Researcher: The target is the co-chaperone DjlA N-terminal domain-containing protein from Parvularcula: MLHWLTDTHFKGDPSDRPGPVSPEVAAAALLIEAAHRDSNYTEIERDLATSAIMKMFRKDNAEAVALRREAEAAQASAPYMMRYMTAARDLDPDTKEKFITQLWCVIDSDREETVAESMLVSSVIDVLGISRERARSLRPALPRGEG

The starting minibinder is: MSFFEALLILFDIAEALGNPKLISLFEELFRSGRFNFESAADHLEEIEDDSPEEVEEKMLEFFEEVKKQ

Structure prediction before any mutation:
């Protein structure tokens, strides 16, 4: 493995890197990413992300909007999905499972699962240490008549 | 080493190098599902003993090649 990676003084100016984000902000950022549709992020997608945050963290609407806006600001300055995945590891186990459920809900809302969405979910499952079988069981059933 | 562990290591390297272009390319390729495990693992093995400057150059070439596919 690369020895110089363990030497923090190699990294250059720390100001060129994003600051740490809380696990809650990180999870919110990942939900926002999943809510994007063909690079679109409108009020519909914001409402999806807000609803997911409310359910996952048991927040009221105002609190969830505040967290969503903090996550949007973080993404605007540092669109680092892998860093958000790493930070989300610090969520407690119950919240990790709620996060997987909400991630599925957001992705399934438009019925057009893309390769990018599949990669996002698979990556989150692996990073959080949740088995593929458990993750599948956390996916809500789709409405009848569509499938 | 799993596929996603390989991707995390690639991202950690890009971030440690502090190169915004590498980070941006990584995110683009990840979102588009362009990475595959075999090529990512081979690339990590190739750069294992390289200096930061060599890694930066080689990783940029690797990401650009993945993008062309």
């Amino acid at each position: 493995m690369l020895h110089w990676l363990t030497d923090t003084h190699f990294k250059g100016d720390p100001s060129d890197r994003p600051g740490p984000v809380s696990p809650e902000v990180a999870a919110a950022a990942l939900l926002i990413e999943a809510a994007h549709r063909d690079s679109n992020y409108t009020e519909i997608e914001r409402d999806l992300a807000t609803s997911a945050i409310m359910k996952m963290f048991r927040k009221d609407n105002a609190e969830a909007v505040a967290l969503r806006r903090e996550a949007e600001a973080a993404q605007a300055s540092a669109p680092y999905m892998m860093r958000y995945m790493t930070a989300a590891r610090d969520l407690d186990p119950d919240t990790k499972e709620k996060f997987i459920t909400q991630l599925w809900c957001v992705i399934d809302s438009d019925r057009e699962e893309t390769v990018a969405e599949s990669m996002l979910v698979s990556s989150v499952i692996d990073v959080l240490g949740i088995s593929r079988e458990r993750a599948r069981s956390l996916r809500p059933a789709l409405p009848r008549g569509e499938g | 080493m799993s596929f996603f562990e390989a991707l995390l290591i690639l991202f950690d390297i890009a971030e440690a190098l502090g190169n915004p272009k590498l980070i941006s390319l990584f995110e683009e390729l990840f979102r588009s599902g362009r990475f595959n495990f075999e090529s990512a693992a081979d690339h990590l093995e190739e750069i294992e003993d390289d200096s930061p400057e060599e890694v930066e150059e080689k990783m940029l070439e690797f990401f650009e090649e993945v993008k062309k596919q």

Modeller: All structures and binding outcomes here are computational estimates, and none has been measured.

Researcher: What is the impact of the binder edits Met1Pro and Ile23Leu together?

Modeller: Predicted binding strength increases greatly, making this mutant the incumbent. Neither residue at position 1 touches the target steadily, and both at 23, in helix 2, rest against target Tyr80. Leucine may fit that ring better, but this mutant cannot separate the edits.

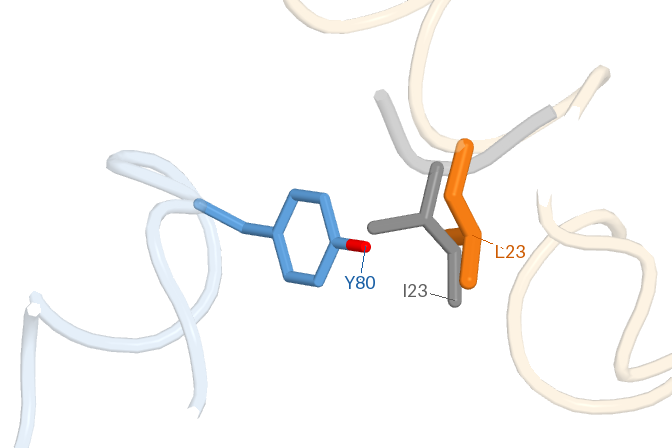
Ile23Leu beside Tyr80, with the old side chain gray, the new one orange and target residues blue. The close-ups each come from a single predicted structure, whose polar contacts are dashed; the discussion ignores those that don't recur across predictions.

Researcher: Is Glu15Tyr worth synthesizing for tighter binding?

Modeller: No, it is predicted to bind far worse. Glu15, in helix 1, forms a salt bridge with target Arg83. Neutral tyrosine cannot, which may explain why the mutant finds no reliable pose.

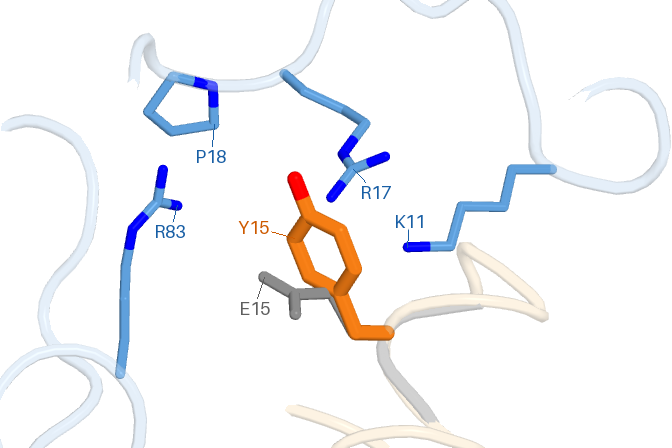
Glu15Tyr overlaid on the incumbent's pose, near target Arg17 and Arg83.

Researcher: What does Phe30Trp do to binding?

Modeller: It weakens predicted binding. From helix 2, Phe30 nestles against target Met81, Met82, Met85, Met119 and Ser123. Tryptophan trades Met119 for Val127, so the larger ring perhaps sits less comfortably among the methionines.

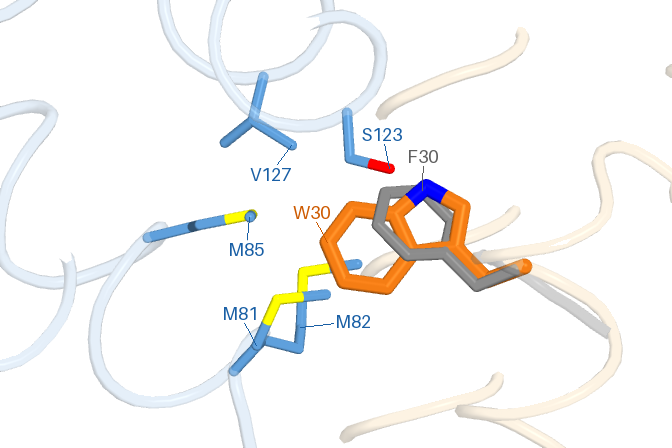
Phe30Trp by target Met81, Met82 and Met85, with the old binder overlaid on the new pose.

Researcher: Characterise the effect of Glu15Leu.

Modeller: Very unfavourable: predicted binding suffers, and the placement becomes uncertain. Leucine also gives up the bridge to target Arg83. With aromatic and aliphatic replacements faring alike, the negative charge probably matters.

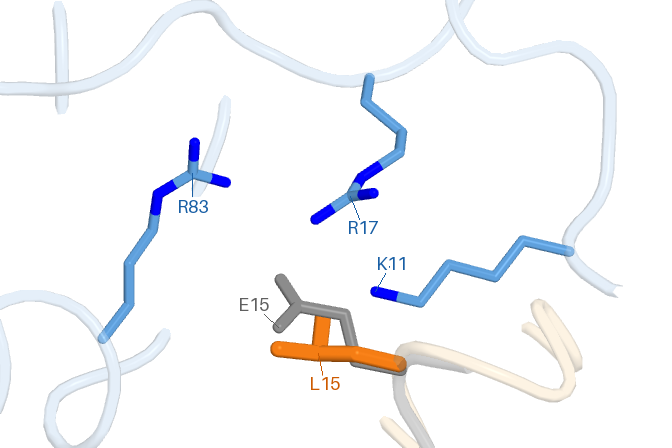
Glu15Leu overlaid on the incumbent's pose, near target Arg17 and Arg83.

Researcher: True or false: Leu23Gln would outperform the incumbent.

Modeller: False, it is expected to underperform badly, with no dependable pose. A polar amide is presumably a poor substitute for leucine's hydrocarbon against target Tyr80.

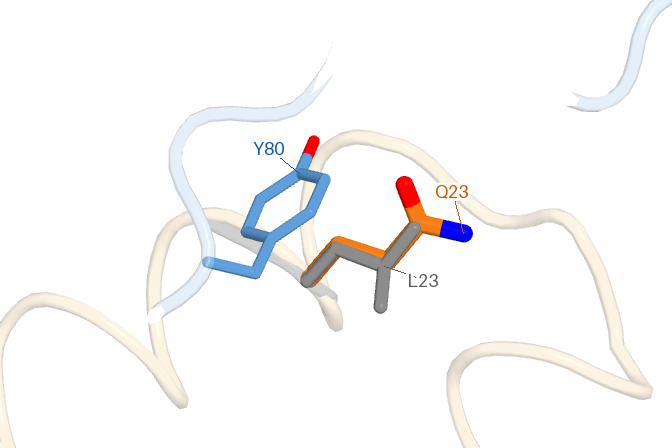
Leu23Gln overlaid on the incumbent's pose, beside target Tyr80.

Researcher: How would you describe the impact of Pro52His?

Modeller: Strongly negative, the predictions say. Pro52, in helix 4, lies against target Trp4, and histidine leaves the binding mode unresolved. Proline's compact, rigid ring may both suit the indole and steady the local backbone.

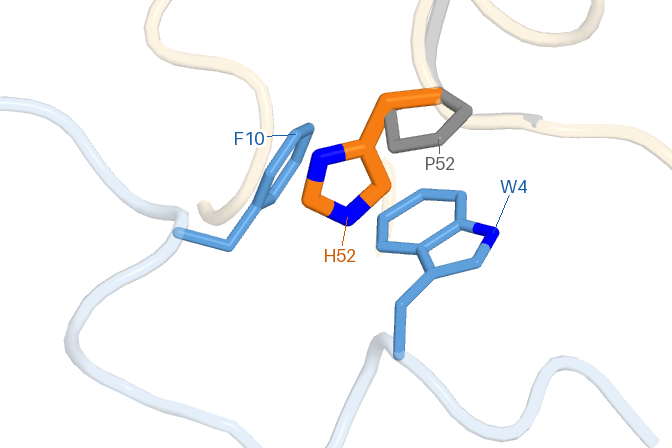
Pro52His overlaid on the incumbent's pose, near target Trp4 and Phe10.

Researcher: Identify the impact of Phe37Ala.

Modeller: Predicted binding strength increases, and this becomes the incumbent. Neither side chain at this helix 3 position has a lasting hold on the target, so contacts don't explain the gain.

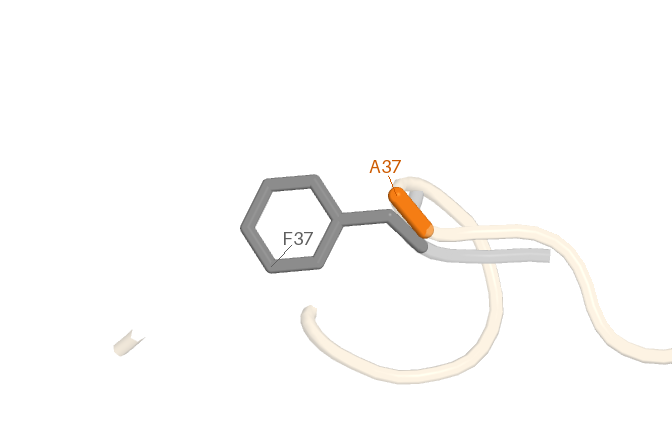
Phe37Ala, with no target residue near enough to draw.

Researcher: Would Glu45Asp be worth making?

Modeller: Probably not; modelled binding looks unchanged, so Glu45 stays. The edit shortens a helix 3 side chain while keeping its charge, and neither version consistently reaches the target.

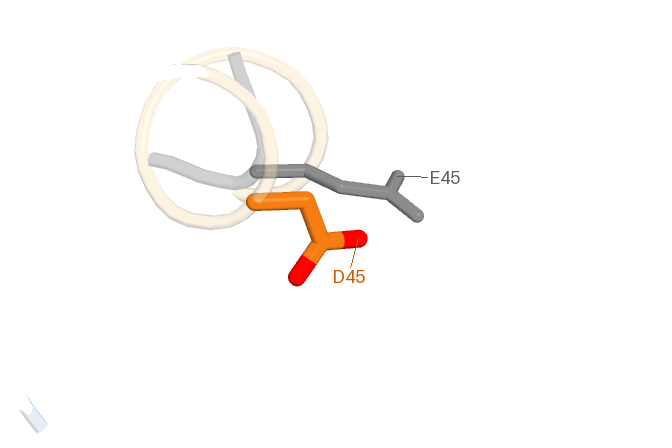
Glu45Asp, with no target residue in drawing range.

Researcher: What does Phe4Tyr do?

Modeller: It weakens predicted binding. Both rings, in helix 1, meet target Met119, Ser122, Ser123 and Asp126, and binder Phe30 picks up target Met85. The added hydroxyl gains no hydrogen bond to the target, but the contacts give no clear reason for the drop.

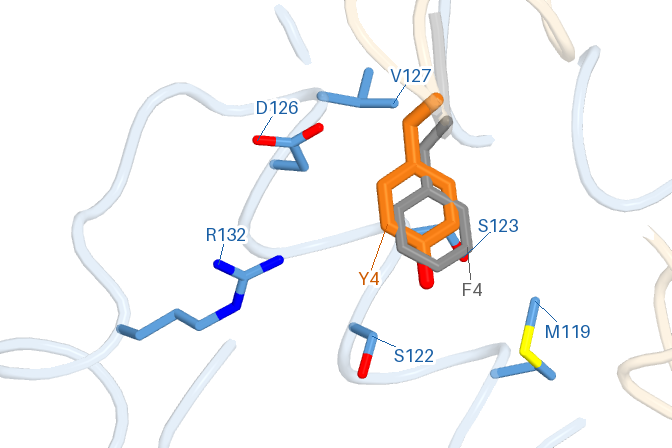
Phe4Tyr near target Met119, Ser122, Ser123 and Asp126.

Researcher: Characterise the effect of Phe11Pro.

Modeller: Highly unfavourable in the predictions, with no trustworthy pose. Phe11 sits against target Tyr80, Met82 and Arg83. Proline removes that aromatic surface and probably also distorts helix 1, since it lacks a backbone amide hydrogen.

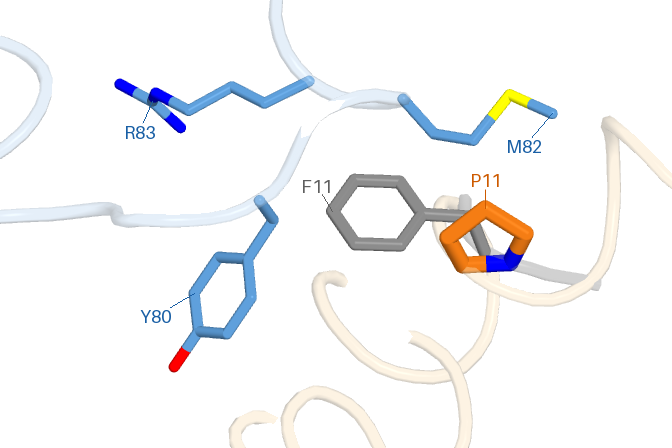
Phe11Pro overlaid on the incumbent's pose, by target Tyr80, Met82 and Arg83.

Researcher: True or false: Phe4His with Asp12Glu would beat the incumbent.

Modeller: False, the two are predicted to roughly tie, so neither edit is kept. His4 hydrogen-bonds to target Ser123 and Asp126 but leaves Met119. Glu12 loses aspartate's salt bridge to target Lys11 and only grazes Leu5. Elsewhere, binder Phe30 gains target Met85, while binder Ser2 and Arg31 release target Asp126 and Ala116, respectively. Gains and losses may cancel.

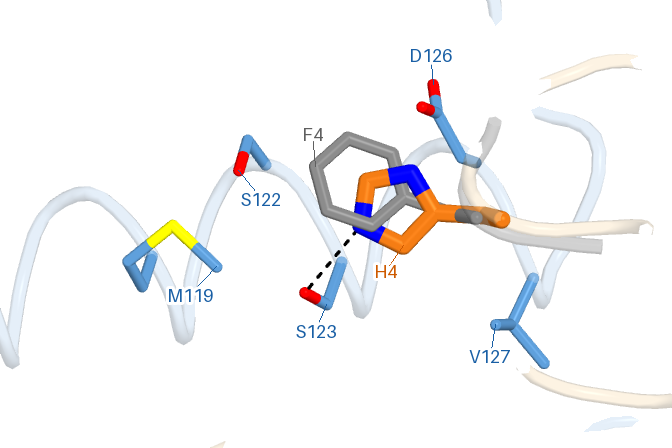
Phe4His near target Ser122, Ser123 and Asp126.

Researcher: How would you describe the impact of Gly33Gln?

Modeller: Positive, according to the predictions, and it is carried forward. This loop glycine only brushes target Val115 and Met119, whereas glutamine has a side chain to lay against Met119, which plausibly helps. Binder Phe30 also gains target Met85, though binder Phe4 leaves target Met119 and Ser122, and binder Ser2 loses its hydrogen bond to target Asp126.

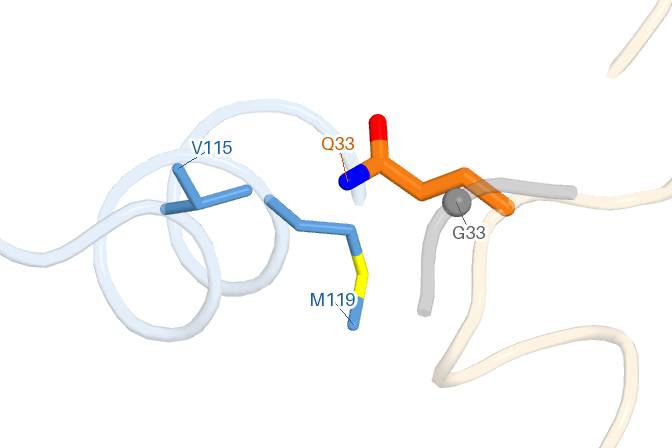
Gly33Gln near target Val115 and Met119.

Researcher: Identify the impact of Leu23Ile.

Modeller: Predicted binding strength falls sharply, so leucine stays. Isoleucine still touches target Tyr80, and binder Glu15 even adds a salt bridge to target Arg17. Branching next to the backbone may suit the helix or the ring less well. This reversal suggests Ile23Leu contributed to the first mutant's gain.

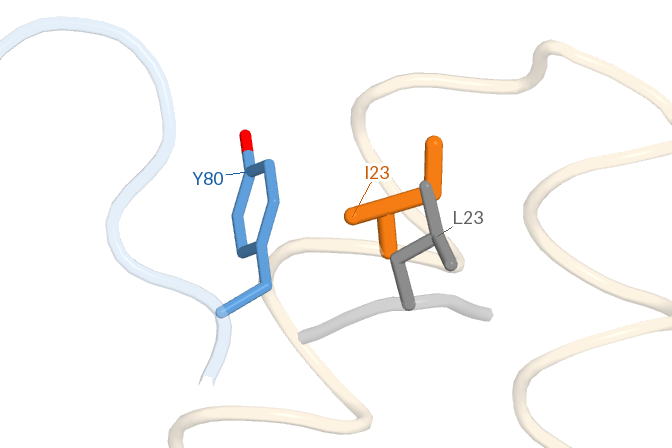
Leu23Ile beside target Tyr80.

Researcher: Is Glu27Trp worth synthesizing?

Modeller: No, it is expected to bind much worse, and no convincing pose emerges. Glu27, in helix 2, leans on target Tyr80 and hydrogen-bonds to the backbone of Met81. Bulky tryptophan probably cannot reproduce that pairing.

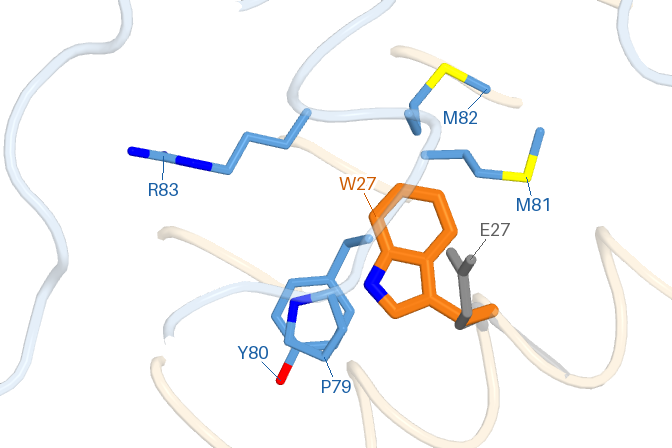
Glu27Trp overlaid on the incumbent's pose, by target Tyr80 and Met81.

Researcher: What does Phe4Ala do?

Modeller: It strengthens predicted binding, giving a new incumbent. Phe4 by now touches target Ser123, Asp126 and Val127; alanine keeps only Asp126, while binder Ile47 gains target Leu2. No ring tried here improves on phenylalanine, so this partly polar patch may simply not need one.

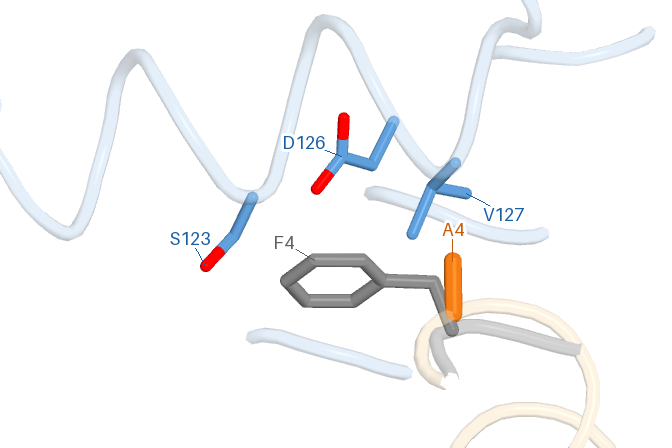
Phe4Ala near target Ser123, Asp126 and Val127.

Researcher: Characterise the effect of Glu27Val.

Modeller: Very unfavourable: modelled binding suffers and the pose is in doubt. Valine's side chain cannot hydrogen-bond to the backbone of target Met81. As small and large replacements both fare badly, that bond looks more important than size.

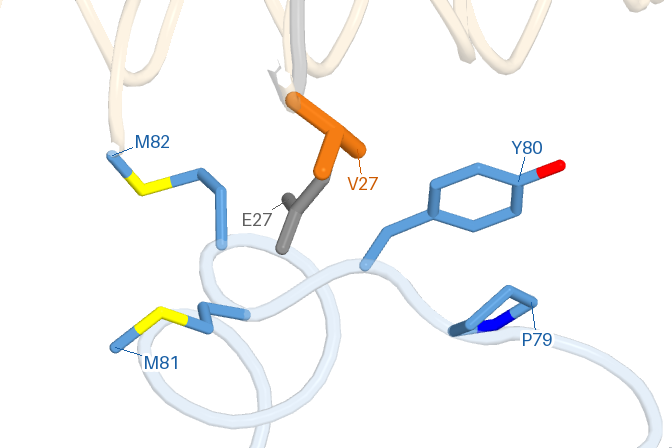
Glu27Val overlaid on the incumbent's pose, by target Tyr80 and Met81.

Researcher: True or false: Leu8Val would outperform the incumbent.

Modeller: True, it is predicted to, and it takes over. From helix 1, both residues contact target Met82, Thr86, Arg89 and Val127, while binder Ile47 loses target Leu2. The shorter side chain may fit more easily, though the contacts don't show why.

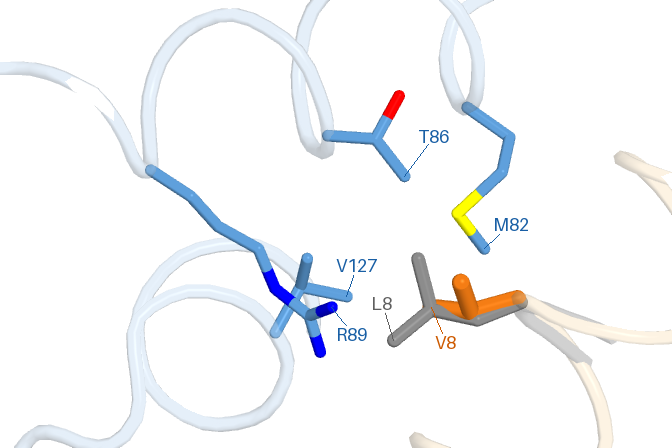
Leu8Val among target Met82, Thr86, Arg89 and Val127.

Researcher: How would you describe the impact of Ala16His?

Modeller: Negligible in the predictions, so alanine remains. Ala16 just skims target Trp4 and Leu5; histidine presses against both and hydrogen-bonds to the backbone of target His9. The cost of shielding a polar ring from water may offset those additions.

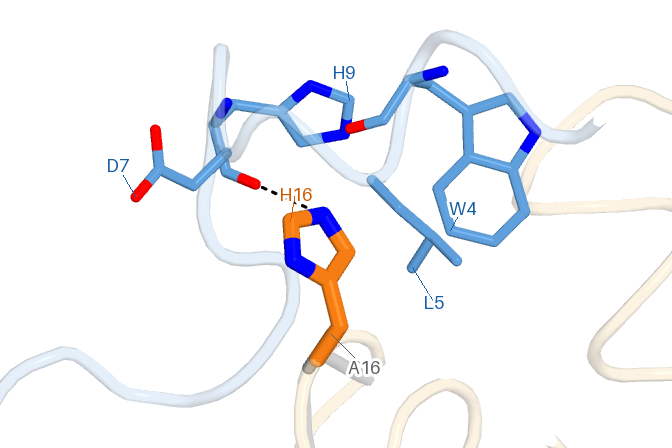
Ala16His near target Trp4, Leu5 and His9.

Researcher: Identify the impact of Phe11Leu.

Modeller: Predicted binding strength decreases steeply, leaving no well-defined pose. Leucine is hydrophobic and comfortable in helices, so with proline also faring badly, the likely common loss is the aromatic ring against target Tyr80, Met82 and Arg83.

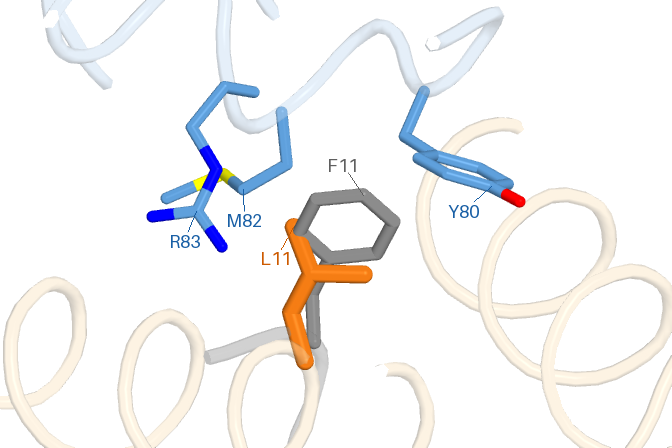
Phe11Leu overlaid on the incumbent's pose, by target Tyr80, Met82 and Arg83.

Researcher: Which design is best overall?

Modeller: The one carrying Met1Pro, Phe4Ala, Leu8Val, Ile23Leu, Gly33Gln and Phe37Ala. It has a confidently modelled interface and is predicted to bind far better than the start.

Its sequence is: PSFAEALVILFDIAEALGNPKLLSLFEELFRSQRFNAESAADHLEEIEDDSPEEVEEKMLEFFEEVKKQ

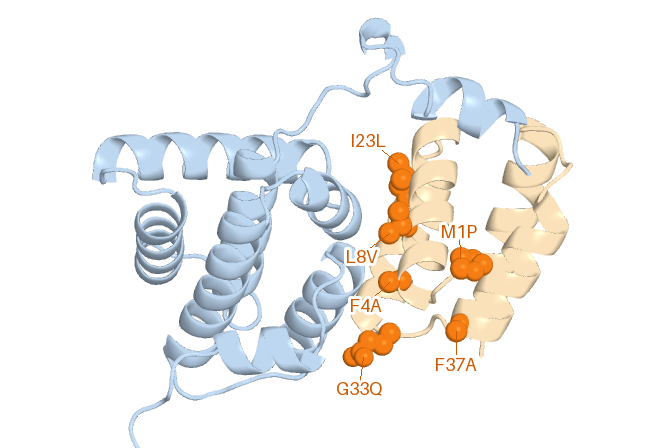
The final complex, with the target pale blue, the binder pale orange and side chains that differ from the start as orange spheres.

Researcher: What does this target want from a binder?

Modeller: The predictions favour a closely matched grip on target residues Tyr80 to Arg83. On the binder, that means an aromatic ring at 11, a negative charge at 15, leucine at 23, a backbone-bonding glutamate at 27 and phenylalanine at 30 among the target's methionines. Binder Pro52 helps cover target Trp4, alongside Leu17 and Val55, which no mutant tests. Smaller side chains are favoured at 4, 8 and 37, as is glutamine at 33 against target Met119.

The predictions argue against removing the charge at 15 or the hydrogen bond at 27, enlarging the rings at 4 or 30, and replacing Pro52 with histidine. Even conservative hydrophobic swaps at 11 and 23 look costly, and extra contacts alone do not assure better predicted binding.